A glutamate on one helix of this target, a bacterial two-component response regulator, met the tip of the starting nanobody's CDR2 loop and hydrogen-bonded to its backbone. Beside it lay a patch of methionine, leucine and valine, bordered by charged and polar residues.

The target sequence: MDIKRSLLIIDDEPSITKILEHFLKKDFNVIIKSDGSEGMLWLEEGNHADLIIADLHMPNLSGKEFLKVTKASNLYSEIPIIILSGSDESSERIQCLNLGADDFMVKPFNPMEVHAKINAILRRAKRYS

The starting nanobody: EVQLLESGGGEVQPGGSLRLSCAASGFTFSNSLMSWYRQAPGKQREWVSTITVLGTAVYAESVKGRFTISRDNAKNTLYLQMSSLRAEDTAVYYCAKLGADRGSSRRRGDSKTYWGQGTLVTVKP

Predicted starting complex, target first:
């Protein structure tokens, strides 16, 4: 039985999602959605994600709105979330972390660093199972 | 075809209350994420509140504690109960359907927001 962890990646830029999917699909089940509403609908259909990567500025439920919805839910509040942003403004990073994001990363990113951060977060989450 | 029709706007004194309604048709309302947005004169449209398919409701900080979003899936109607209204709440309020319906997930090319025509809320000085 092959048990891969599932990653939900929400970003409306195909160049970002294609790179992340290509690099990560070797080790993870990768689900791509183009905006926050599609990501939320996917979760509410009963699908499982072990970690979410979400763009900060995306249409139809922005990254901050998506954080609010997931962290207010009894079903999804424990799913770790990494926020991706095109800028490293301190106020944006602080707001996202205060809303419950587990990490904040700036574009452009190194896919190997993304992979390492995913594994670090999942190690911590596994200690509480 | 997706259709959204807002109603319930009007003039109100500061501290007053209004309830906005949005009649929805042309899609499976009970499987859709629904939101309220507003646009004040000369400003960009801004997010007010979202309610999910399973009923999780979240709000912009500027309205939290004063506004309540709800849905009646039997009537295909979205609501926004507004209380403690302030001058800065004056805006055209839009009902919005976010993305595709739950269960039609293959869909692509239709990640767009569908908007109603809007209803004007004016809070008098």
């Amino acid at each position: 039985m092959d048990i891969k962890r599932s990653l939900l990646i929400i970003d409306d830029e195909p160049s970002i999602t294609k790179i992340l999917e290509h690099f990560l699909k070797k080790d993870f089940n990768v689900i791509i959605k183009s905006d926050g509403s599609e990501g939320m609908l996917w979760l509410e259909e009963g699908n499982h994600a072990d970690l979410i990567i979400a763009d900060l500025h995306m249409p139809n439920l922005s990254g901050k709105e998506f954080l609010k919805v997931t962290k207010a839910s009894n079903l999804y509040s424990e799913i770790p979330i990494i926020i991706l942003s095109g800028s490293d403004e301190s106020s944006e990073r602080i707001q996202c972390l205060n809303l419950g994001a587990d990490d904040f990363m700036v574009k452009p990113f190194n896919p190997m660093e993304v992979h390492a951060k995913i594994n670090a977060i999942l190690r911590r989450a596994k200690r509480y199972s | 075809e997706v259709q959204l029709l807002e109603s319930g706007g009007g003039e109100v004194q500061p501290g007053g209350s209004l309830r906005l309604s949005c009649a929805a048709s042309g899609f499976t309302f009970s499987n859709s994420l629904m939101s309220w947005y507003r646009q004040a004169p000369g400003k960009q449209r801004e997010w007010v509140s979202t309610i999910t398919v399973l009923g999780t409701a979240v709000y912009a900080e500027s309205v939290k504690g004063r506004f309540t979003i709800s849905r009646d899936n039997a009537k295909n109607t979205l609501y926004l109960q507004m209380s403690s209204l302030r001058a800065e709440d004056t805006a055209v309020y839009y009902c919005a359907k976010l993305g595709a319906d739950r269960g039609s997930s293959r869909r692509r090319g239709d990640s767009k927001t569908y908007w109603g025509q809007g209803t004007l809320v004016t809070v008098k000085p």

All structures and shifts in binding described here came from computation, not measurement. Residues are numbered sequentially along each chain, without an antibody numbering scheme.

That glutamate was Glu44, and its partners in the nanobody were Thr52, Val53 and Leu54. Leu33 in CDR1 rested on the target's Ser37, Met40 and Leu41, while the nanobody's Trp47, Thr56 and Val58 lay along a second target helix, from Glu65 to Ala72. CDR3 reached the target's Ser34, Glu45 and Asn60.

The first candidate combined Thr52Asp, Leu54Tyr, Ser111Arg and Lys112Val, and predicted affinity fell sharply. No reliable bound structure emerged. Thr52 had hydrogen-bonded to the target's Glu44, so aspartate may have set like charges together, and arginine may have been too long for Ser111's place by the target's Ser34 and Asn60. The starting design remained the current lead.

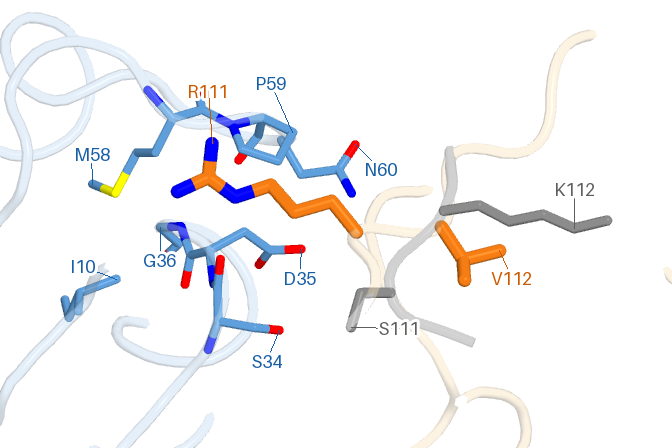
Ser111Arg and Lys112Val overlaid on the earlier pose, with old side chains gray, new ones orange, and target residues including Ser34, Asp35 and Asn60 blue. Throughout, dashed lines are the polar contacts of just the one model drawn; the text follows the consensus of the predictions, so the two can differ.

Asn31Phe with Leu98Arg was far inferior by the score, and the nanobody could not be placed with confidence. Leu98 had rested against the target's Asn60, where a long, charged side chain may fit poorly. Asn31 had only grazed the target's Leu41.

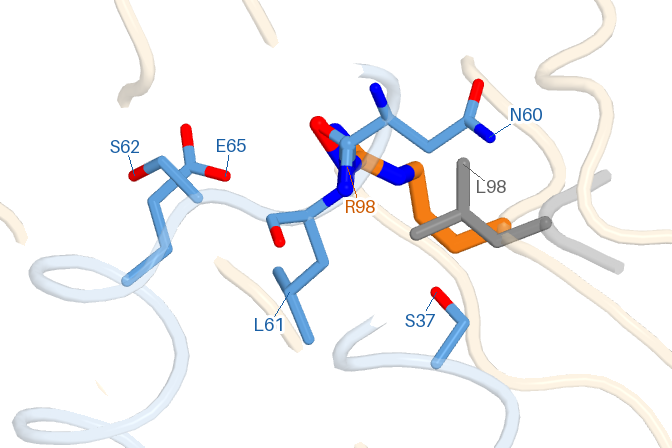
Leu98Arg beside the target's Ser37, Asn60 and Leu61.

Val58Tyr, Tyr59Arg, Asp101Pro and Ser104Thr made the nanobody much less likely to bind, by the model. Val58 had sat against the target's Lys68 and Val69, perhaps with no room for a ring, and proline could have distorted CDR3. Without a dependable pose, both ideas stayed conjecture.

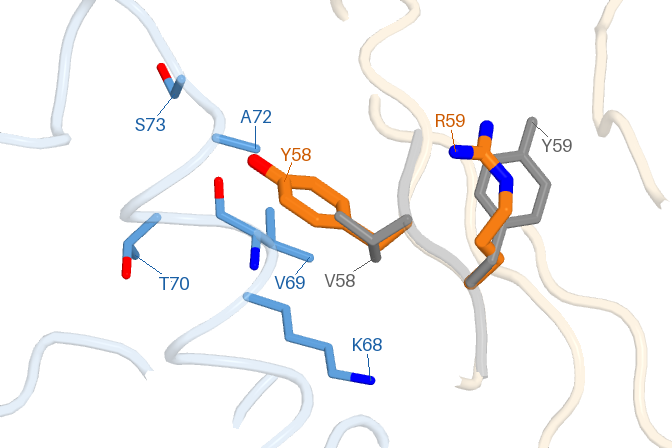
Val58Tyr and Tyr59Arg overlaid on the earlier pose, near the target's Lys68, Val69 and Ala72.

Leu54Lys with Ala100Ser was expected to enhance affinity. Lys54 kept leucine's backbone hydrogen bond and packing with the target's Glu44, and its positive charge plausibly suited that acidic neighbour. Ala100 had only brushed the target's Leu41, whereas Ser100 made a backbone hydrogen bond to the target's Glu38. Although Thr52 lost its packing against Glu44, this became the current lead.

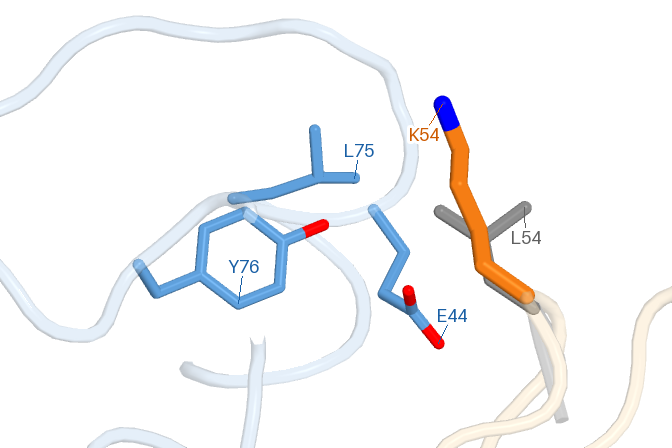
Leu54Lys with the target's Glu44, Leu75 and Tyr76.

With Lys54Tyr, Tyr59Ser, Gly99Glu and Arg108Asn, predicted affinity dropped steeply, and the binding arrangement was left uncertain. The changes removed a positive charge beside the target's Glu44 and added a negative one near its Glu38, probably a poor trade on this acidic helix.

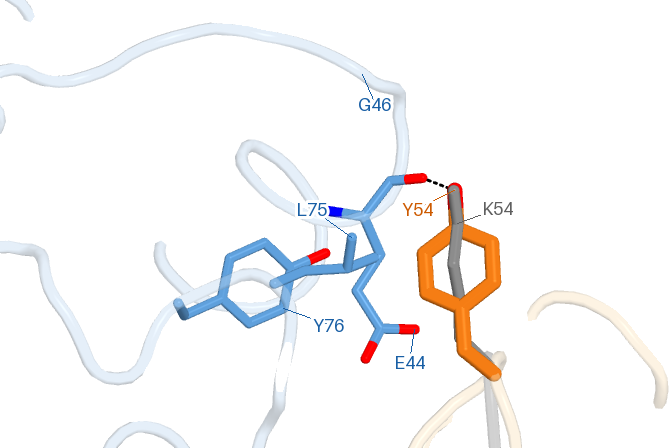
Lys54Tyr near the target's Glu44, Gly46, Leu75 and Tyr76.

A candidate carrying Val53Ile, Lys54Arg, Ser100Ala and Ser104Gly was inferior by the score. Arg54 added a hydrogen bond to the backbone of the target's Glu44 and reached its Leu75. However, the nanobody's position 100 and Tyr59 lost their backbone bonds to the target's Glu38 and Lys68, respectively, which may have outweighed those gains.

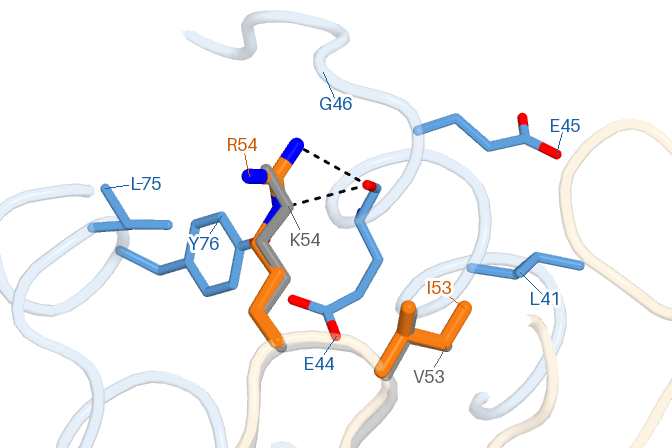
Lys54Arg and Val53Ile beside the target's Leu41, Glu44 and Leu75.

Lys54Asn and Ser100Trp together were expected to reduce affinity greatly. No convincing complex was found. Asparagine gave up the charge next to the target's Glu44, and tryptophan may have been too bulky where Ser100's backbone had approached the target's Glu38.

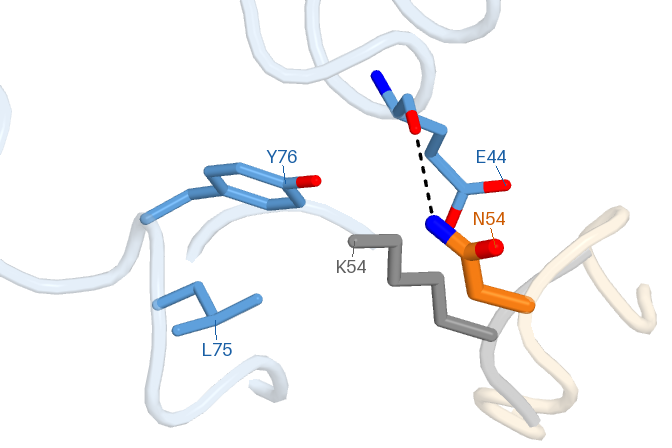
Lys54Asn with the target's Glu44, Leu75 and Tyr76.

Pairing Lys54Tyr with Arg102Asn made binding far less likely, by the model, and yielded no trustworthy pose. Both old residues had hydrogen-bonded to the target's Glu44, and Arg102 had also leaned on its Glu45. Taking positive charge away from those glutamates was a plausible cause.

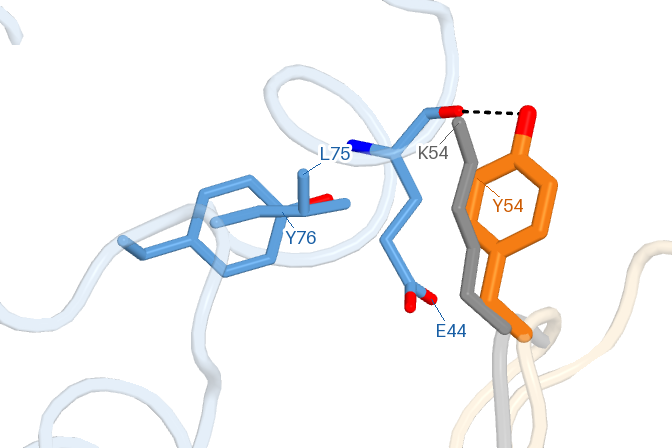
Lys54Tyr beside the target's Glu44, Leu75 and Tyr76.

Next came Leu33Phe, Lys54Arg, Ala57Arg and Ser100Ala, a set that was much inferior by the score. Its placement was too uncertain to read. Phenylalanine may have crowded the target's Ser37, Met40 and Leu41, where leucine had fitted, and alanine may again have cost the bond to the target's Glu38.

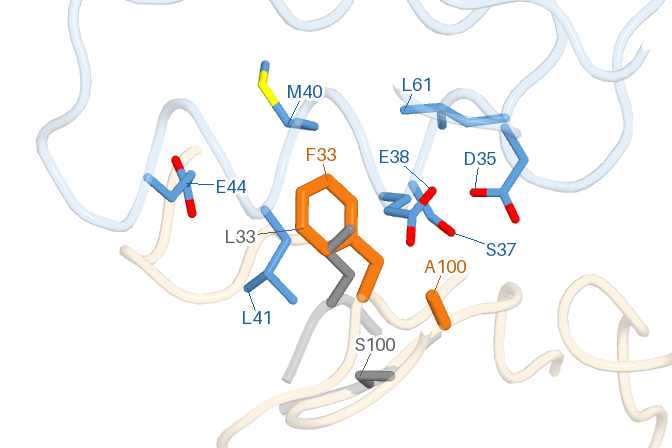
Leu33Phe and Ser100Ala among the target's Ser37, Glu38, Met40 and Leu41.

Ser104His with Arg106Leu left predicted affinity about level, so the current lead stayed. Arg106's salt bridges to the target's Glu38 and Glu45 disappeared, as did the backbone bond from the nanobody's Gly103 to Glu45. But Arg106 had also sat near the target's Lys33, and relief of that repulsion may have offset the losses.

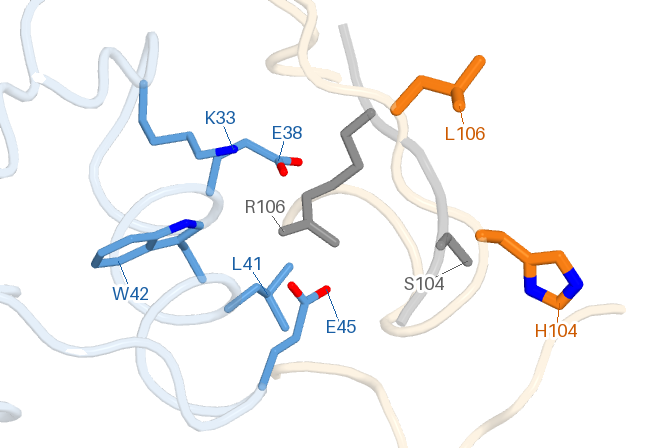
Arg106Leu and Ser104His with the target's Lys33, Glu38 and Glu45.

Gly99Ser and Ser111Pro were expected to reduce affinity severely. Ser111 had hydrogen-bonded to the target's Asp35 and Asn60, while neither new residue held a lasting contact. Backbone bonds from the nanobody's Tyr59 and Ser100 went too, despite some new packing by CDR3. Proline, which restricts the backbone, may have reshaped the loop.

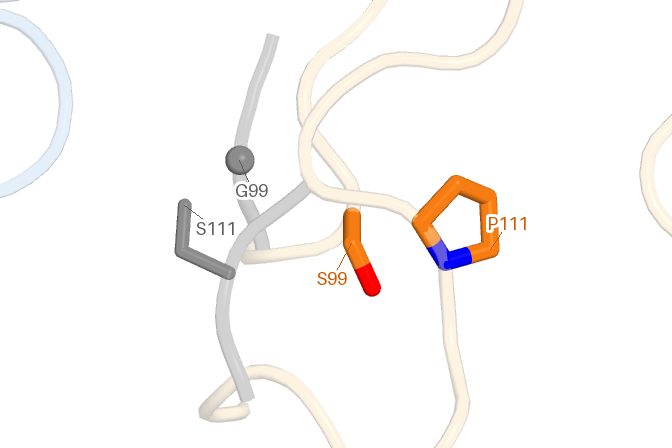
Ser111Pro and Gly99Ser, with the old nanobody overlaid on the new pose.

After Leu33Ile, Val58Ala, Gly99Ser and Arg106Lys, predicted affinity increased. Ile33 and Ala58 kept their predecessors' packing partners. This time Ser99 hydrogen-bonded to the target's Asp35 and Asn60 and, through its backbone, to Ser37, while the nanobody's Thr50 and Thr52 gained packing. These gains may have outweighed losing Arg106's salt bridges and the backbone bonds from Ser100 and Gly103. All four changes passed into the current lead.

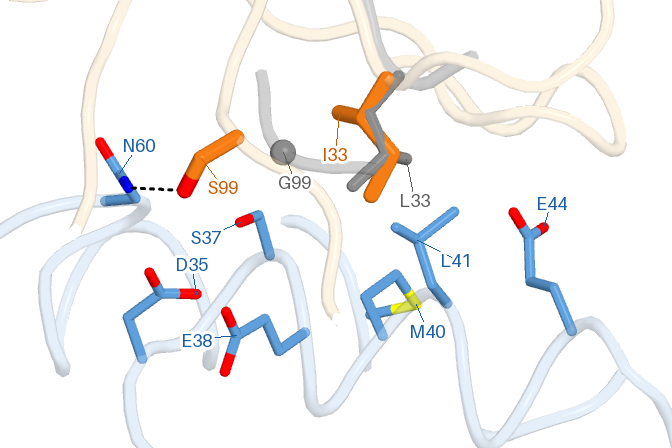
Leu33Ile and Gly99Ser near the target's Asp35, Ser37, Met40 and Asn60.

Lys54Tyr with Asp101His proved far inferior by the score. Tyr54 still lay against the target's Glu44 but lacked the backbone hydrogen bond, and His101 only skimmed the target's Leu41. The ring may have pulled the CDR2 tip out of position, though histidine could have shared the blame.

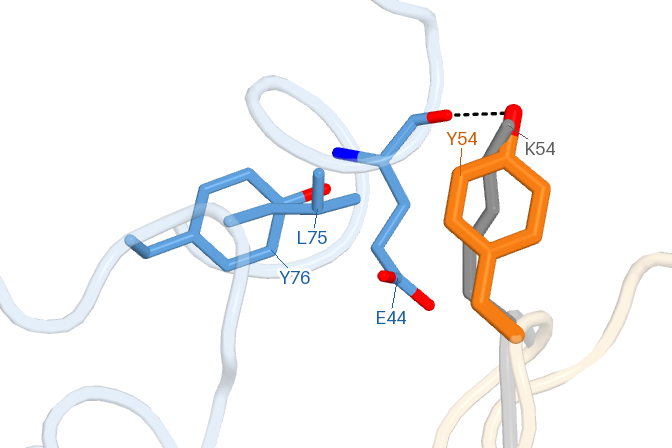
Lys54Tyr and the target's Glu44, Leu75 and Tyr76.

Phe29Val and Val53Ile made the nanobody more likely to bind, by the model, and both joined the current lead. Ile53 kept the backbone bond to the target's Glu44 and added packing against it. Position 29 had no lasting target contact before or after, so any effect there was presumably indirect. Ser99 took over from Ile33 in packing against the target's Ser37 and Leu41, and Ser100 regained its backbone bond to the target's Glu38.

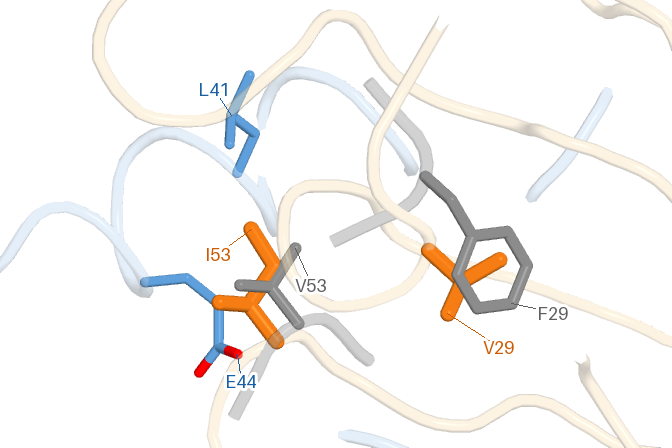
Val53Ile and Phe29Val with the target's Leu41 and Glu44.

Gly109Arg with Ser111Val was roughly equal by the score and was not kept. Val111 lost serine's hydrogen bond to the target's Asp35 but still rested on its Glu38, while Arg109 found no steady partner. That bond thus seemed dispensable in this setting.

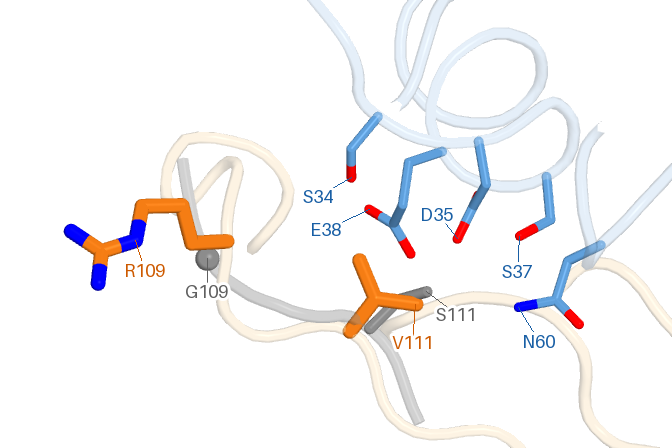
Ser111Val and Gly109Arg near the target's Ser34, Asp35 and Glu38.

Thr56Val, Ala57Met, Ser105Arg and Arg108Glu left predicted affinity essentially unchanged, and the current lead stood. Val56 added the target's Val69 to its contacts with Ala72 and Ser73, while Arg105 lost serine's hydrogen bond to the target's Glu45. Gain and loss may have cancelled, since Met57 and Glu108 made only glancing contact.

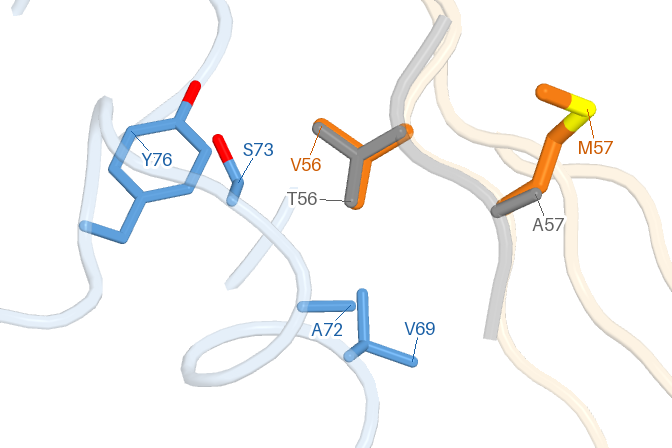
Thr56Val and Ala57Met beside the target's Val69, Ala72 and Ser73.

The best design overall carried Phe29Val, Leu33Ile, Val53Ile, Leu54Lys, Val58Ala, Gly99Ser, Ala100Ser and Arg106Lys. It was far superior to the start by the score, with a confidently predicted interface.

Its sequence: EVQLLESGGGEVQPGGSLRLSCAASGFTVSNSIMSWYRQAPGKQREWVSTITIKGTAAYAESVKGRFTISRDNAKNTLYLQMSSLRAEDTAVYYCAKLSSDRGSSKRRGDSKTYWGQGTLVTVKP

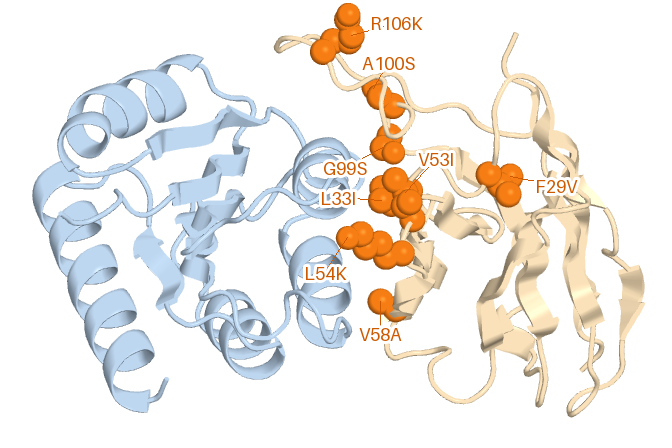
The final complex, with the target pale blue, the nanobody pale orange and side chains that differ from the start as orange spheres.

Against this target, the predictions favored a CDR2 tip that held Glu44 through Thr52 and the backbone of positions 53 and 54. Isoleucine and lysine filled those two positions in the best design, with the lysine also reaching the target's Leu75. The hydrophobic patch appeared to suit modest side chains: the nanobody's Ile33 on Met40, Thr50 and Ala58 on Val69, and Thr56 on Ala72. From the framework, Trp47 lay against the target's Glu65 and Lys68, and Glu61 formed a salt bridge with that lysine.

In CDR3, the predictions favored Leu98 against the target's Asn60 and Leu61, followed by small polar residues, with Ser99 by the target's Ser37 and Leu41 and Ser100 bonded to its Glu38. Nanobody positions 104 to 106 seemed more forgiving.

They disfavored candidates with aromatic rings at nanobody positions 33, 54, 58 or 100, prolines in CDR3, or new acidic residues facing the target's Glu38 and Glu44. Every candidate with Tyr54 fell far in predicted affinity. Since no change was tried alone, each of these preferences remained an inference from combinations.